# Tuning a nanobody against GTNG_2488, swap by swap

The target is the UPF0297 protein GTNG_2488 from Bacillota, or possibly one domain of it: MSSFDQTMQFHFPEEPAETNVREVLLTVYDALQEKGYNPINQIVGYLLSGDPAYIPRHKDARTLIRKIERDELIEELVKFYLQGQRKG

The starting binder is a nanobody: QWQLVESGGGLVQAGGSLRLSCTASGFTISTHDMGWYRQTAGNEREWVAFIDEGGGPFYADSVKGRFTISRDNAKNTVYLQMNSLKPEDTAVYYCATEEEGYDSPTLYWGQGTPVTVSS

The site spans target helices and loops. Its S49–A53 stretch offers small side chains and a proline to pack against, along with the acidic D51. Nearby, target arginines R57, R62 and R66 supply positive charge.

The starting nanobody covers that stretch with W47 and F50, and hydrogen bonds to target D51 through its own Y37. Its acidic D33, D52, E53 and E98 pair with the arginines.

All structures and outcomes here come from prediction, and none has been measured. Each variant is built on and compared with the best design so far, called the template. Numbering runs sequentially along each chain, without an antibody scheme, and every swap is in the binder.

## D52G

D52G, in CDR2, is strongly disfavored by the calculation. The template's aspartate forms a salt bridge with target R66, whereas the glycine variant cannot be placed on the target with confidence. Glycine removes a well-positioned negative charge and loosens the backbone, and either could contribute.

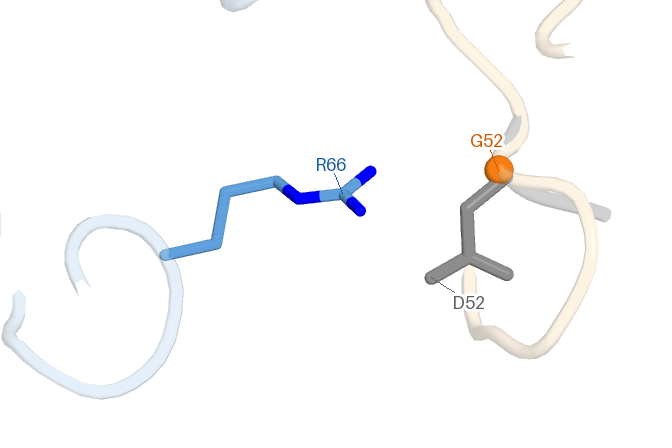
D52G near target R66, with the old side chain in gray, the new one in orange and target residues in blue. Dashes in these pictures mark polar contacts in a single prediction; some don't hold up in repeat predictions, and the text doesn't count them.

## F50K

The calculation strongly disfavors F50K, also in CDR2. The phenylalanine lies against target P52 and R62, and with lysine no reliable binding arrangement emerges. A flat ring suits both proline and arginine, while lysine probably gives up that packing and brings like charges together.

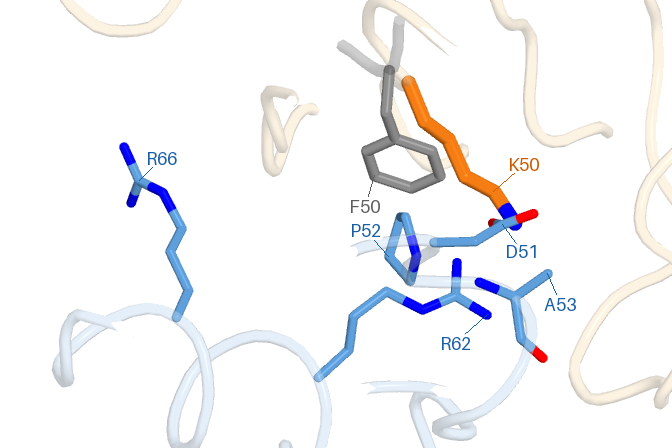
F50K among target D51, P52, A53, R62 and R66.

## F50R

F50R is heavily disfavored as well. The ring's contacts with target P52 and R62 again give way to an uncertain placement. Arginine has a flat end that can stack, but its positive charge appears to make it a poor substitute beside target R62.

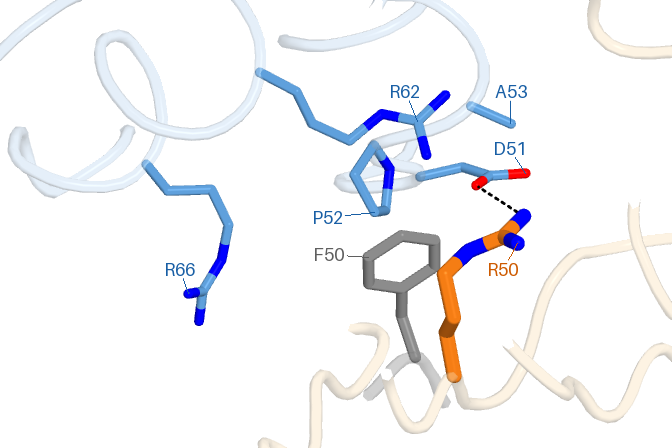
F50R with target D51, P52, A53, R62 and R66.

## E53L

With E53L in CDR2, the design is strongly disfavored. The glutamate makes a salt bridge to target R57, and the leucine variant yields no trustworthy complex. Leucine is roughly as large but uncharged, which suggests that the charge pair is what matters.

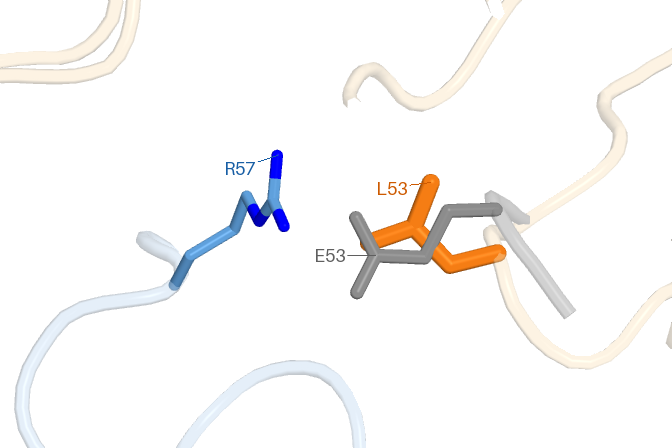
E53L beside target R57.

## E98T/L107K

The CDR3 pair E98T/L107K is favored by the calculation and becomes the template. Position 98 trades a salt bridge with target R62 for threonine packing against target A53. Position 107 leaves that alanine, and its new lysine pairs with target D51.

Other contacts rearrange too. Binder F50 reaches target A53, while binder D52 gains packing against target R57 and a salt bridge to R62. Binder T31 loses its backbone hydrogen bond to target R57, and binder D61 loses its salt bridge to target R70. Giving target D51 a positive partner plausibly helps, but neither swap is tested alone, so the credit belongs to the pair.

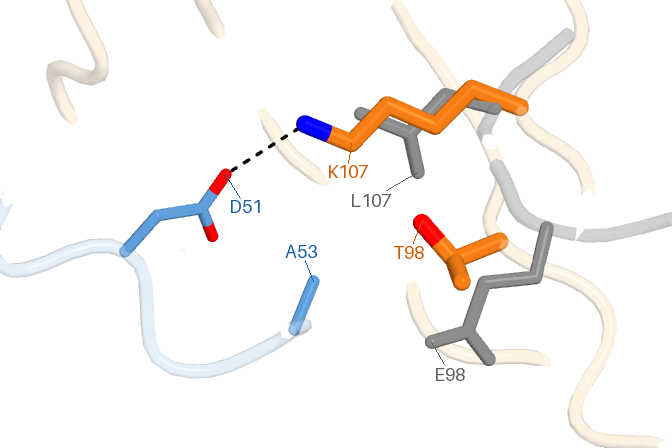
E98T/L107K with target D51 and A53.

## P57I

P57I, in CDR2, is favored and carried forward. Neither proline nor isoleucine keeps a steady contact with the target, so the contacts do not explain the gain. Releasing proline's backbone constraint may let the loop sit more comfortably.

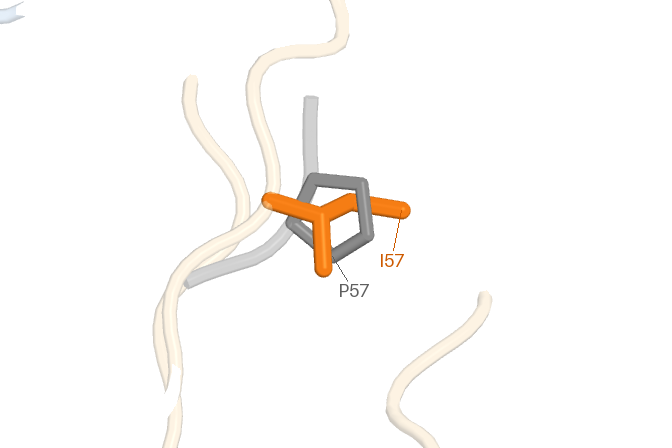
P57I, with no target residue close enough to draw.

## D52V/P105F

Combining D52V in CDR2 with P105F in CDR3 gives a variant that the calculation strongly disfavors. In the template, D52 rests against target R57 and pairs with R62, while binder P105 meets target A53 and Y54. The variant has no dependable placement. The lost charge is a likely cause, given D52G, but the bulkier ring at 105 could also be responsible.

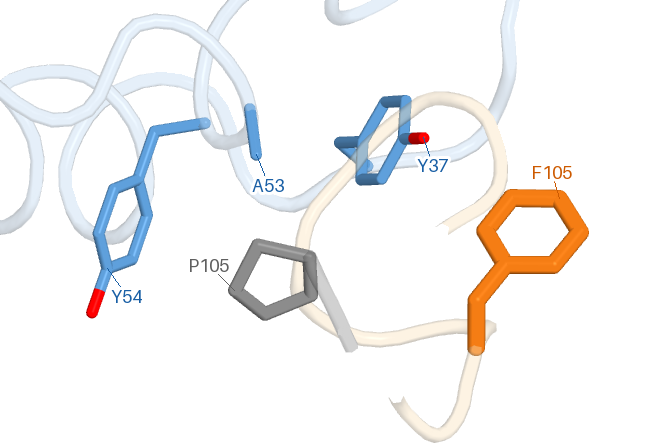
P105F near target Y37, A53 and Y54.

## G101T

G101T, in CDR3, is neither favored nor disfavored, and the template keeps glycine. The glycine backbone hydrogen bonds to target Y37, whereas threonine makes no lasting target contact. That bond appears to be dispensable.

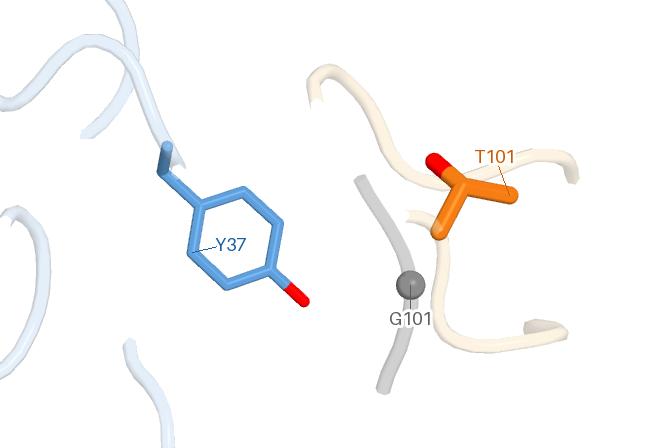
G101T beside target Y37.

## D52E

The calculation disfavors D52E. Aspartate lies against target R57 and forms a salt bridge with R62, while glutamate packs and forms salt bridges with both. The contacts look richer, so they do not account for the result. Perhaps the longer, more flexible side chain is harder to accommodate between the arginines.

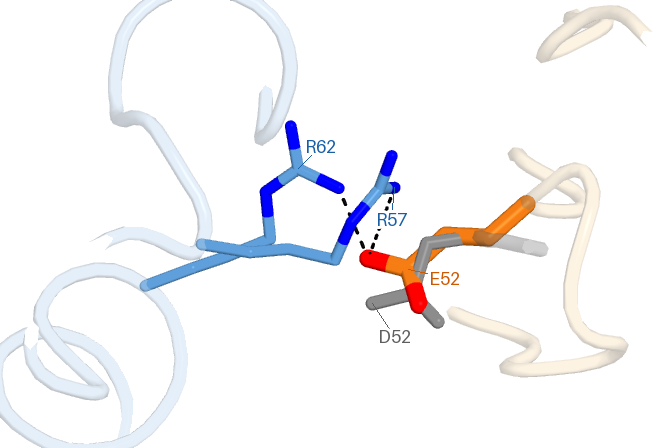
D52E with target R57 and R62.

## Y59W

Y59W, in CDR2, leaves the calculation essentially indifferent, so tyrosine stays. Both residues only graze target R66. The larger ring apparently finds no useful extra surface to cover.

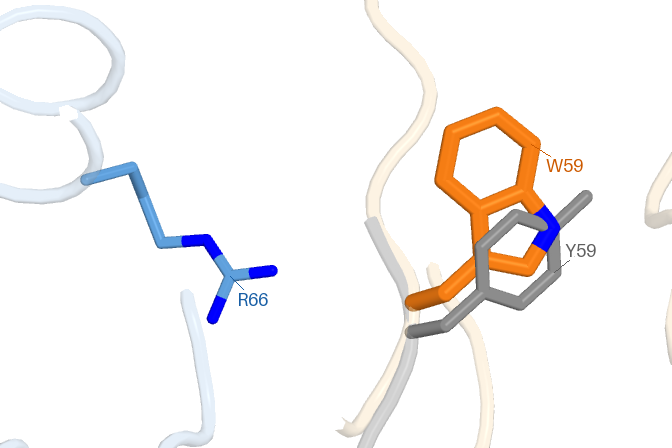
Y59W near target R66.

## F58N

F58N, in CDR2, is strongly disfavored. Phenylalanine spans target P52, R62 and R66. Asparagine still meets target P52 and R66, and adds a hydrogen bond to the latter, but loses R62. Binder E53 also gains packing against target R57. The new contacts seem to be poor compensation for a broad aromatic face.

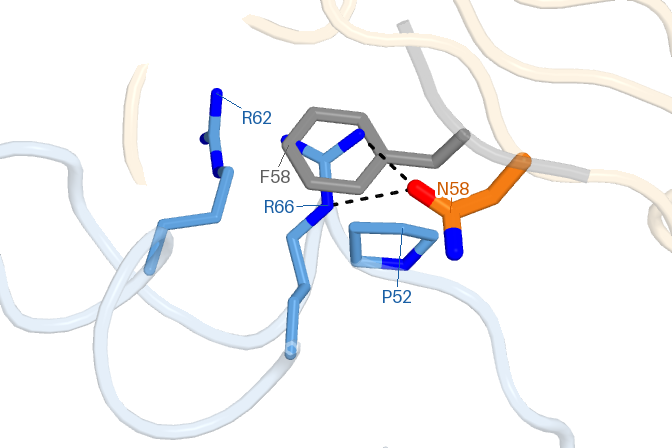
F58N with target P52, R62 and R66.

## M34T

The calculation favors M34T, in CDR1, and it joins the template. Neither residue holds a contact with the target. Elsewhere, binder P105 moves off target A53 and Y54 and onto target Y37. Position 34 usually points into a nanobody's core, so a smaller side chain may help indirectly by changing how the loops sit.

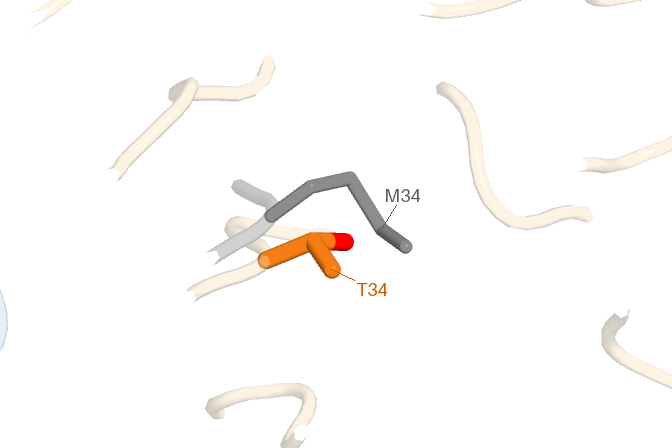
M34T, with no target residue within drawing range.

## S104D

S104D, in CDR3, is disfavored. Serine lightly brushes target Y37 and Q42, while aspartate has no steady partner, and neighboring binder P105 loses its contact with target Y37. A charge with nothing to pair with may unsettle this part of the loop.

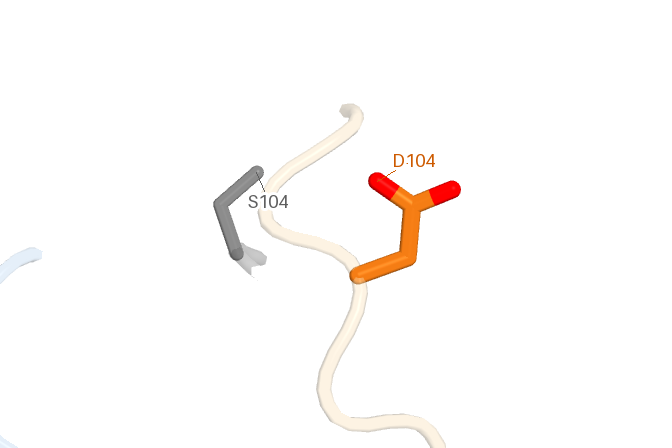
S104D, with no target residue near enough to show.

## D52L

Swapping in leucine with D52L is heavily disfavored by the calculation. Aspartate's packing against target R57 and salt bridge to R62 are replaced by packing against R62 alone, and the nanobody shifts on the target. Binder D33 now touches and pairs with target R57, while binder F58 loses target R62. Hydrophobic contact seems unable to replace the charge pair.

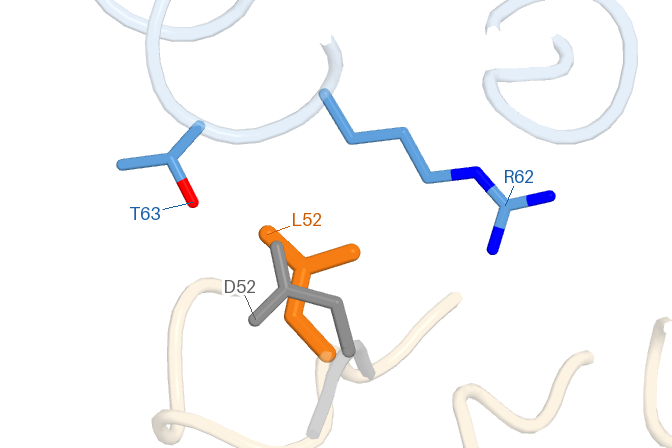
D52L near target R62 and T63.

## E100D

E100D, in CDR3, comes out about level with the template and is not kept. Both acids form a salt bridge with target K35, and aspartate adds a hydrogen bond to target Y37 without evident benefit. Unlike position 52, this one seems to accept either length of acid.

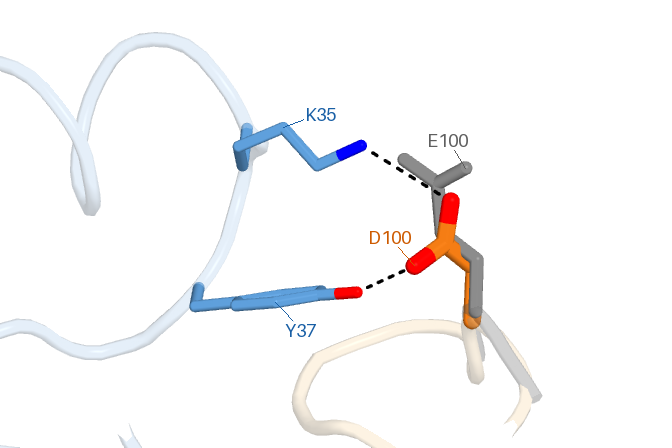
E100D with target K35 and Y37.

## D52Y

The calculation strongly disfavors D52Y. Where aspartate engages target R57 and R62, tyrosine leaves the nanobody without a convincing placement. Aromatic rings suit the arginines at binder positions 50 and 58, but this spot appears to need a compact negative charge.

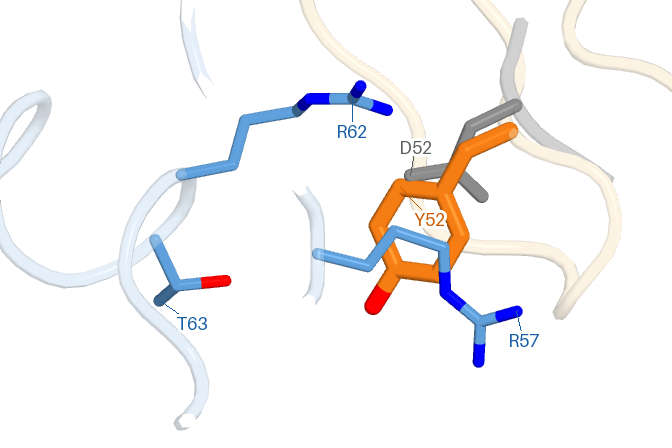
D52Y among target R57, R62 and T63.

## The resulting design

The best design carries M34T/P57I/E98T/L107K: QWQLVESGGGLVQAGGSLRLSCTASGFTISTHDTGWYRQTAGNEREWVAFIDEGGGIFYADSVKGRFTISRDNAKNTVYLQMNSLKPEDTAVYYCATTEEGYDSPTKYWGQGTPVTVSS

The calculation strongly favors it over the starting nanobody, although confidence in its predicted interface is only moderate.

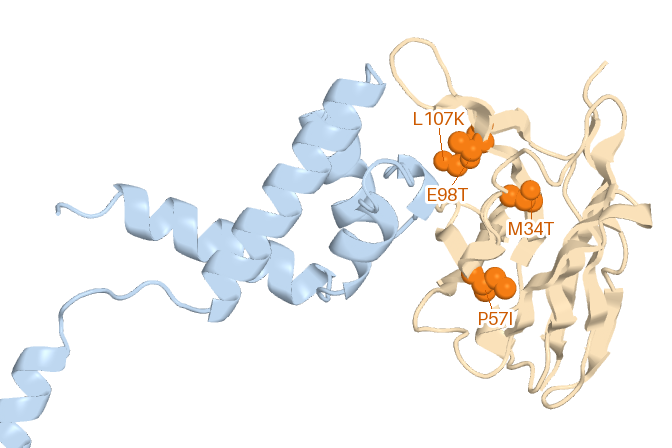
The whole final complex, with the target in pale blue, the binder in pale orange and side chains that differ from the start as orange spheres.

## What this target wants from a binder

The predictions favor an aromatic center. Binder F50 covers target P52, A53 and R62, and binder F58 covers target P52, R62 and R66. A positive residue at 50 or asparagine at 58 is very costly. The binder's W47 and Y37 extend this surface around target D51, though neither is varied.

They also favor acids facing the target's basic residues. Binder D52 pairs with target R62 and outperforms every replacement tried, even glutamate. Binder E53 pairs with target R57 and does not tolerate leucine. Binder position 100 accepts either acid opposite target K35, and the untested binder D33 gives target R62 another partner.

In CDR3, the favored combination is T98 with K107, the lysine pairing with target D51. Binder T34 and I57 are each favored without steady target contact, so positions behind the interface deserve attention too. Binder positions 59 and 101 tolerate the swaps tried.

The predictions argue against removing the CDR2 acids, replacing F50 or F58 with polar or positive side chains, and adding an unpaired acid at binder position 104. An extra hydrogen bond or salt bridge is not enough by itself: D52E, F58N and E100D each add one, and none is favored.